# A nanobody against a helical surface of arsenate reductase

The target was arsenate reductase from Abyssicoccus albus, a member of an enzyme family that reduces arsenate to arsenite.

Target sequence: MMLKVYELKSCSTCKKAIKTLDDHDIPYERIDIRENPPTMDVLTHVIGLDDVDLDQMLNKRGNSYKELGLKEKLSDMAMTDVLKLMASDGMLIKRPFVYDGEQASFGFKESEFTNKWLNQ

Starting nanobody: QVQLQESGGGLVQPGGSLRLSCAASGRIRRSDTFSWFRQAPGKEREFVAVADINLRDTFYADSVQGRFTVSRDDAKNTVYLQMNSLKPEDTAVYYCAIYRPTGSKIYQLYWGQGTQVTVSA

This is the structural model for those sequences.
Amino acid sequence: MMLKVYELKSCSTCKKAIKTLDDHDIPYERIDIRENPPTMDVLTHVIGLDDVDLDQMLNKRGNSYKELGLKEKLSDMAMTDVLKLMASDGMLIKRPFVYDGEQASFGFKESEFTNKWLNQ
Amino acid sequence: QVQLQESGGGLVQPGGSLRLSCAASGRIRRSDTFSWFRQAPGKEREFVAVADINLRDTFYADSVQGRFTVSRDDAKNTVYLQMNSLKPEDTAVYYCAIYRPTGSKIYQLYWGQGTQVTVSA
Repeated sequence: MMLKVYELKSCSTCKKAIKTLDDHDIPYERIDIRENPPTMDVLTHVIGLDDVDLDQMLNKRGNSYKELGLKEKLSDMAMTDVLKLMASDGMLIKRPFVYDGEQASFGFKESEFTNKWLNQ
Repeated sequence: QVQLQESGGGLVQPGGSLRLSCAASGRIRRSDTFSWFRQAPGKEREFVAVADINLRDTFYADSVQGRFTVSRDDAKNTVYLQMNSLKPEDTAVYYCAIYRPTGSKIYQLYWGQGTQVTVSA
């Protein structure tokens, strides 16, 4: 499966990830996370991966997270409800979200990003 | 804390049916989410189904949609996966899991030990 990068053009962290992929000639598809958030199928697969937890997936600094009061509500919400919110509001997802059908990453730390995506 | 034990796996011919059970020790809570995953040899674990405990929302992987159904028996503290029209591609170890909301780590994930399903002639 081709690498999918869910991002925003204005996101500086996303620009760093894109530059890294470009510098190493890694093919990818850019997806605007606001207009086309990841689907429930994608999110349910990703949450089951050994190296991913919900904390890593959520954009806790964003306005959507704060306005919904998620810091206080998450401990009482079913996982399916949280994933539905993320699928309906991509601004709740930490950017960039990179996915190839098997592995996933959230955000950008250069060493972790390069180890996961460039050593394939 | 909750412990999970799957059962009901086995060898079945293509087109056959199995019902997997996942018995929980301790009480299943209203905010719990339960799920089924499977893992074939040499492959990543893949999503099969997820549901909130009241089955209000259920989601299935495309590969099993229309063939597999989740259900629950509250009195037995058990969740089920009914698998119909089984194919060789369904051969895997099937795991149940419960996602439980907690304070600091948003959700705690409890996995079962797995049960083998083999679909072959």

The site was mostly helical, with the target's nonpolar M40, I47, L54 and M79 lying among polar residues such as T44, D53, T80, D81 and K84. Numbering is sequential along each chain and follows no antibody scheme.

All structures and effects on binding described here came from computation, not experiment. Each step introduced mutations into the best design so far, called the template, and was compared with it.

## CDR1 and the target's M79

The first step was T33->D in CDR1, where threonine lay against the target's M79 and hydrogen-bonded to its backbone. The mutation was predicted to weaken binding greatly. No reliable pose emerged, suggesting that the starting interface could not accommodate a carboxylate there.

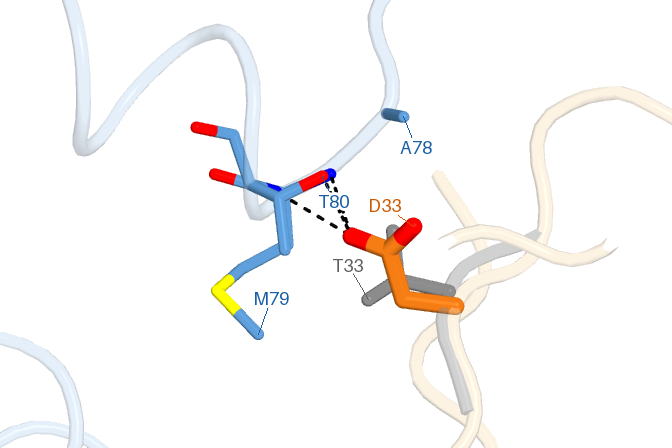
T33->D beside target A78, M79 and T80, with the old side chain gray, the new one orange and target residues blue. The close-ups each come from a single predicted structure, whose polar contacts are dashed; the description keeps to bonds found in a majority of the models.

T33->D + P101->N also replaced a CDR3 proline that rested on the target's S75. The pair scored far below the template and could not be placed with confidence. Since the aspartate alone had behaved similarly, the proline's role remained unknown.

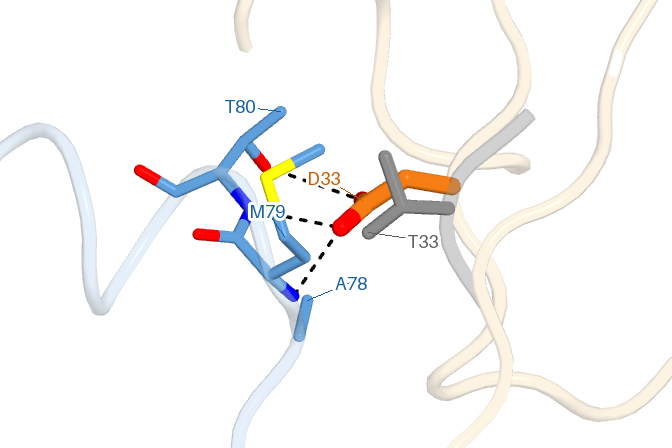
T33->D, from the pair with P101->N, near target A78, M79 and T80.

R30->S + T33->D combined the same mutation with removal of a CDR1 arginine that had no lasting contact with the target. This too was a large predicted loss with an unresolved pose, for which the shared aspartate was the simplest explanation.

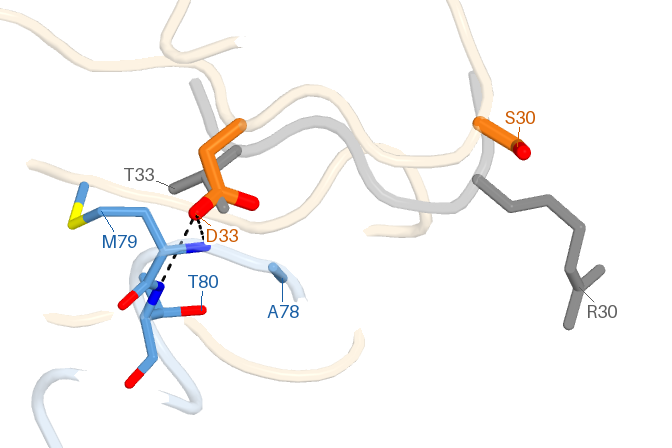
R30->S + T33->D with target A78, M79 and T80.

## The loops around the target's T80 and K84

D52->I + G103->R altered a CDR2 aspartate that grazed the target's A78 and T80, and a CDR3 glycine that brushed its S75. The combination was predicted to be highly damaging, and no dependable complex was modelled. Lost polarity at 52 or added bulk at 103 could have been responsible.

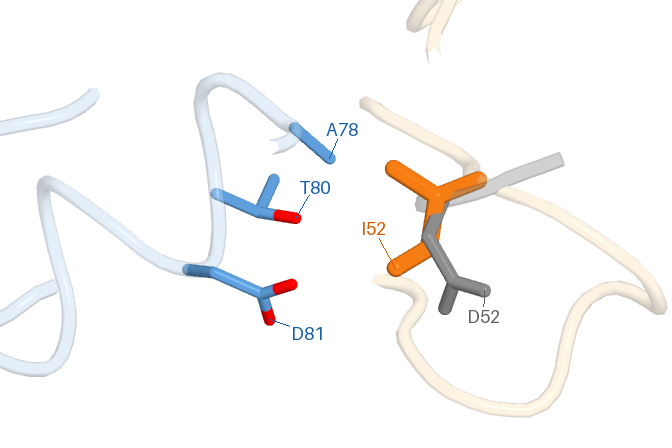
D52->I near target A78, T80 and D81.

D52->T + F59->L changed that aspartate along with a CDR2 phenylalanine lying against the target's M40 and K84. The variant scored below the template. With no trustworthy pose, the loss could not be traced to either mutation.

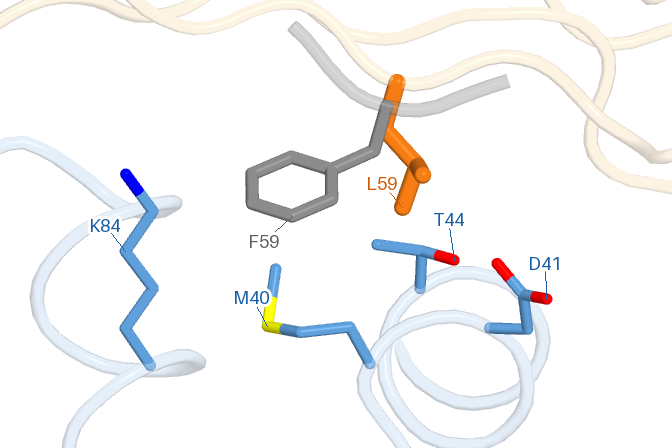
F59->L with target M40, D41, T44 and K84.

T33->S removed a methyl group from the threonine contacting the target's M79. It was predicted to be tolerated, with essentially no change, and was not kept. Serine preserved the M79 contacts and added a hydrogen bond to the target's T80 backbone, while binder E44 and V50 gained contacts with target E102 and T44, respectively. The methyl group thus appeared dispensable in this pose.

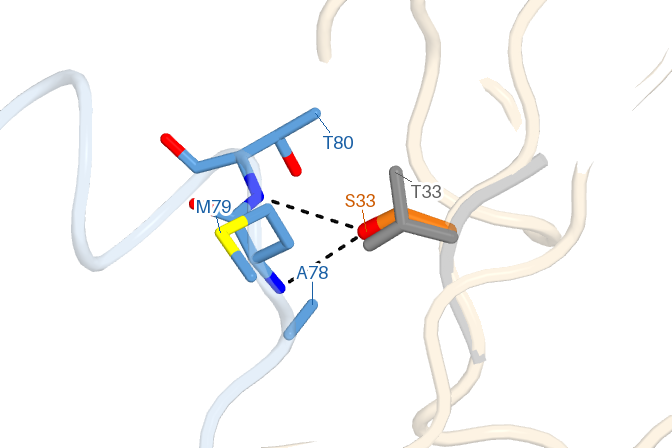
T33->S beside target A78, M79 and T80.

F59->M + Y99->V replaced two aromatic residues, the phenylalanine on the target's M40 and K84 and a CDR3 tyrosine on its I47 and M79. The pair was predicted to diminish binding and left the pose uncertain. Valine may have been too short to cover the tyrosine's nonpolar patch, although its effect was not isolated.

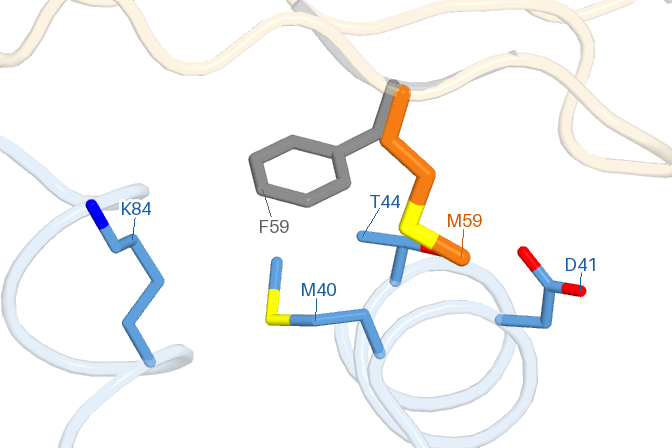
F59->M laid onto the template's pose, with target M40, D41, T44 and K84.

D57->N + F59->A lay entirely within CDR2. D57 had formed a salt bridge with the target's K84 while sitting near the like charge of its D81, and F59 had touched target M40 and K84. This step was predicted to strengthen binding greatly, and the variant became the template. N57 lay against target T80 and D81 and hydrogen-bonded to the latter, while A59 still reached M40 and K84.

The pose also shifted. In the binder's framework, F37 moved from target G48 to T44 and H45, and R45 exchanged a salt bridge with target D50 for a hydrogen bond from its own backbone to H45. Binder T33 lost its hydrogen bond to target M79. The neutral amide plausibly relieved repulsion, and the smaller alanine may have let the nanobody settle differently, but neither mutation was tested alone.

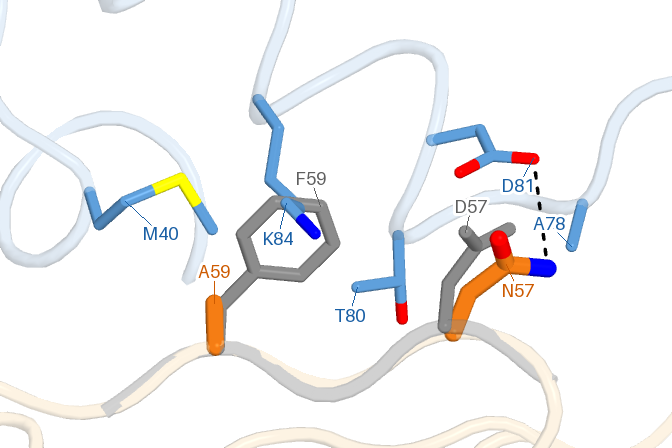
D57->N + F59->A with target M40, T80, D81 and K84, the old binder laid onto the new pose.

In this template, T33->S + V50->T changed the threonine on the target's M79 and a CDR2 valine on its T44. The result was a predicted loss. S33 hydrogen-bonded to target M79 and T80, T50 met target T80, and binder R56 formed a salt bridge with target D81. However, the pose moved, separating framework R45 from target H45 and framework F47 from target M40 and D41, and bringing binder E44 near the like-charged target E102. These framework changes probably outweighed the new bonds.

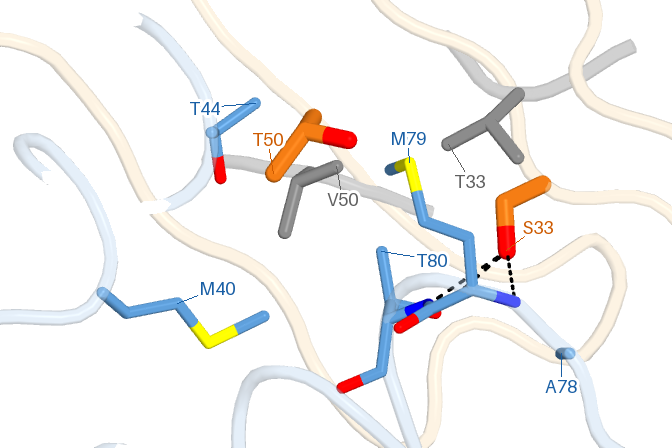
T33->S + V50->T among target M40, T44, M79 and T80.

## CDR3 and the patch around the target's I47 and L54

D52->S + Y99->F altered an aspartate now hydrogen-bonded to the target's T80, and a tyrosine that bonded to its T44 backbone while covering I47, G48 and M79. The variant scored far below the template and had no convincing pose. Phenylalanine retains the ring but lacks the hydroxyl, so lost polar interactions at either position were a possible cause.

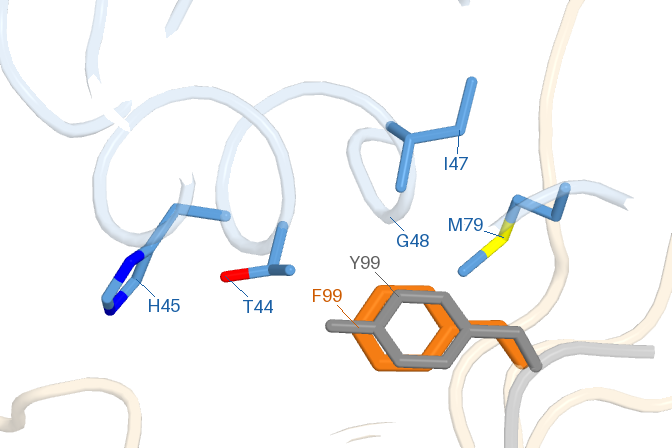
Y99->F laid onto the template's pose, with target T44, I47, G48 and M79.

D52->H + Y107->Q changed the same aspartate and a CDR3 tyrosine nestled against the target's I47, L54 and M79. A large predicted loss followed, again without a settled pose. Glutamine would probably cover that nonpolar surface poorly, though the histidine might equally have caused the damage.

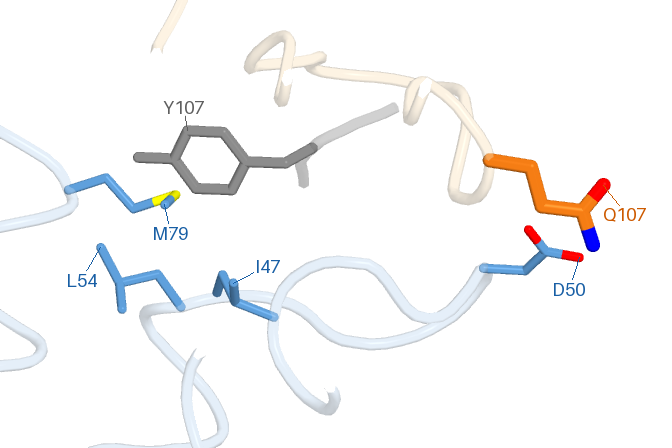
Y107->Q laid onto the template's pose, with target I47, D50, L54 and M79.

S104->G + K105->R changed adjacent CDR3 residues. The serine only skimmed the target's D53, whereas the lysine touched its L54, D55 and L74 and shared a main-chain hydrogen bond with L54. The pair was predicted to boost binding and was carried forward. G104 made no persistent contact, but R105 kept the L54 and D55 interactions and hydrogen-bonded to the backbones of target L74 and M77. A guanidinium group suits exposed carbonyls, which could explain the gain, although glycine may also have helped the loop turn.

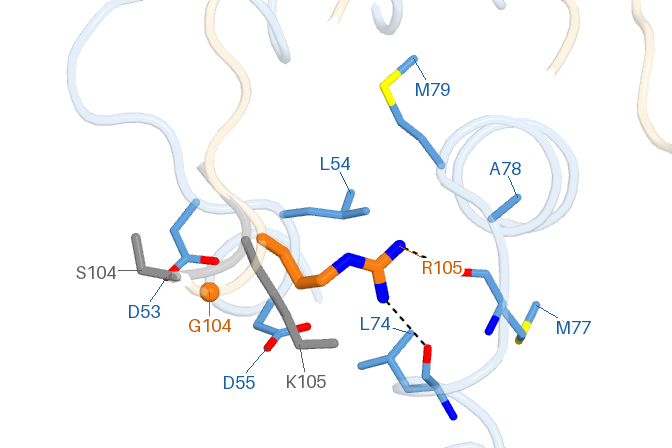
S104->G + K105->R with target D53, L54, D55, L74 and M77.

## Contacts along the target's L74 to T80

D52->V changed only the CDR2 aspartate, which in this template rested on the target's A78. It was predicted to diminish binding sharply. Valine made only glancing contact with target A78 and T80, while binder N57 gained a contact with A78. The contacts did not fully explain so large an effect, but a preference for aspartate fitted every replacement tried here.

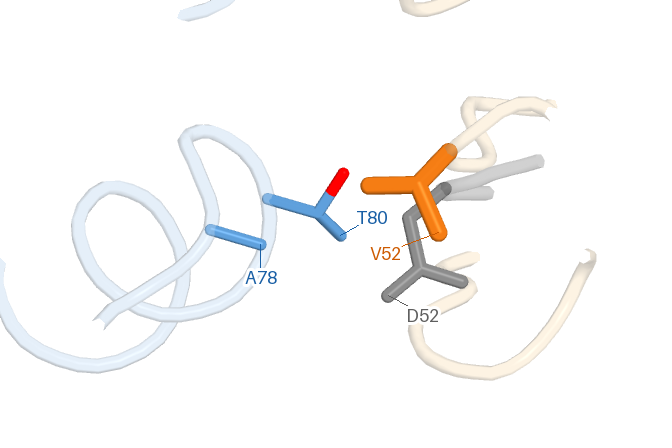
D52->V beside target A78 and T80.

R105->S shortened the CDR3 arginine that lay along the target's L54 and D55 and reached the backbones of L74 and M77. The mutation was predicted to be very damaging. Serine retained the main-chain bond to L54 and added hydrogen bonds to target D53 and the D55 backbone, but lost those to L74 and M77. Nearby bonds apparently could not replace a long, positive side chain on this acidic surface.

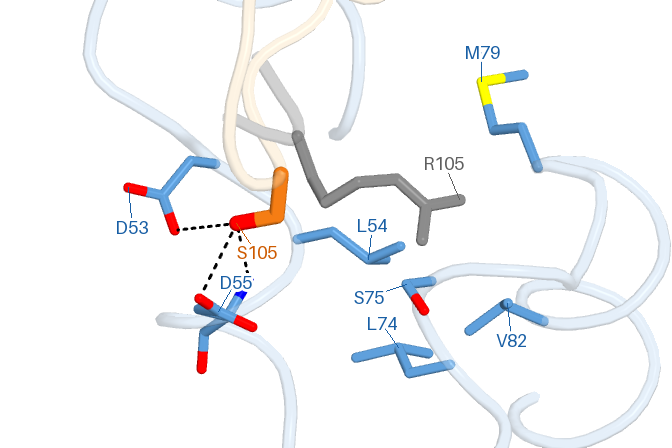
R105->S with target D53, L54, D55 and L74.

T33->D was then made in the current template, where the CDR1 threonine touched the target's M79 without hydrogen-bonding to it. The mutation was predicted to be advantageous and was kept. D33 stayed against M79 and hydrogen-bonded to both the backbone and side chain of target T80, and the backbone of binder D52 also gained a bond to T80.

The same mutation had been a large predicted loss in the starting design. The intervening shift in pose may have positioned the carboxylate to accept these bonds, and removing the charge at binder position 57 may have made another acid easier to accommodate.

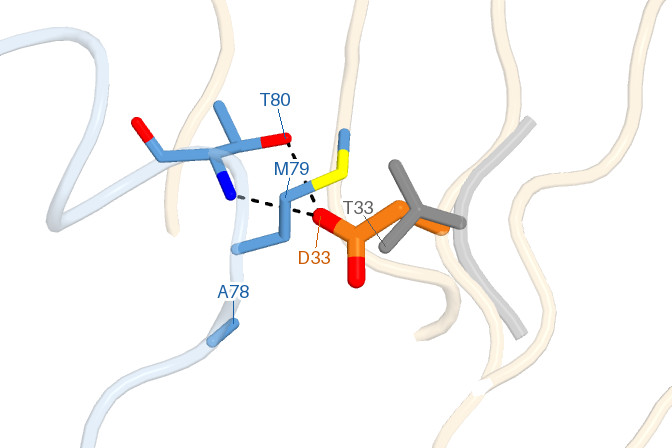
T33->D in the current template, beside target A78, M79 and T80.

## CDR2 and CDR3 around the target's T44

N57->Y + Y99->I replaced the asparagine on the target's T80 and D81, and the tyrosine that bonded to its T44 backbone and lay against I47 and M79. The variant scored far below the template, with no reliable placement. Crowding at 57 and loss of the ring and hydroxyl at 99 were both plausible causes.

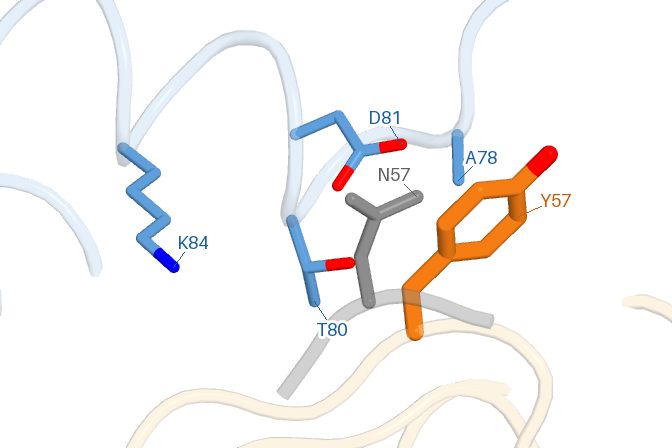
N57->Y near target A78, T80, D81 and K84.

V50->T + Y99->N changed that tyrosine together with the valine resting on the target's T44. It was predicted to weaken binding severely, and the pose was undetermined. Both mutations reduced nonpolar surface, which may have left this part of the target poorly covered.

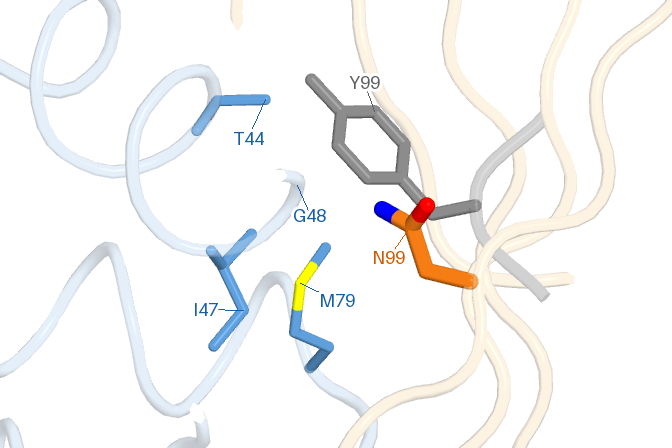
Y99->N with target T44, I47, G48 and M79.

## The interface as a whole

The best design carried T33->D + D57->N + F59->A + S104->G + K105->R. It scored far above the starting nanobody, and its interface was predicted with confidence.

Final sequence: QVQLQESGGGLVQPGGSLRLSCAASGRIRRSDDFSWFRQAPGKEREFVAVADINLRNTAYADSVQGRFTVSRDDAKNTVYLQMNSLKPEDTAVYYCAIYRPTGGRIYQLYWGQGTQVTVSA

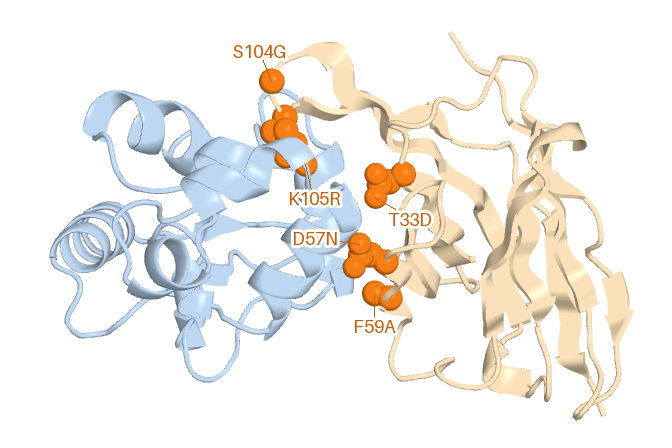
The final complex, with the target pale blue, the binder pale orange and side chains that differ from the start shown as orange spheres.

The predictions favored tyrosines at binder positions 99 and 107 over the target's I47, L54 and M79, with Y99 also bonding to the target's T44 backbone. Every variant lacking either tyrosine scored lower, although each carried a second mutation. Binder F37, R45, F47 and V50 covered the target's helix from M40 to H45, and a shift that broke some of these contacts accompanied a predicted loss.

Around this core, the predictions favored aspartate at binder position 52, a long cationic side chain at 105 reaching the target's L74 and M77 backbones, and neutral N57 together with small A59 near target D81 and K84. Aspartate at 33 was favored as a partner for target T80 only once the other retained mutations were present. On this computed evidence, the changes to avoid were replacing D52, shortening R105 to serine, giving up the two tyrosines, and placing an acid at 33 in the unaltered starting interface.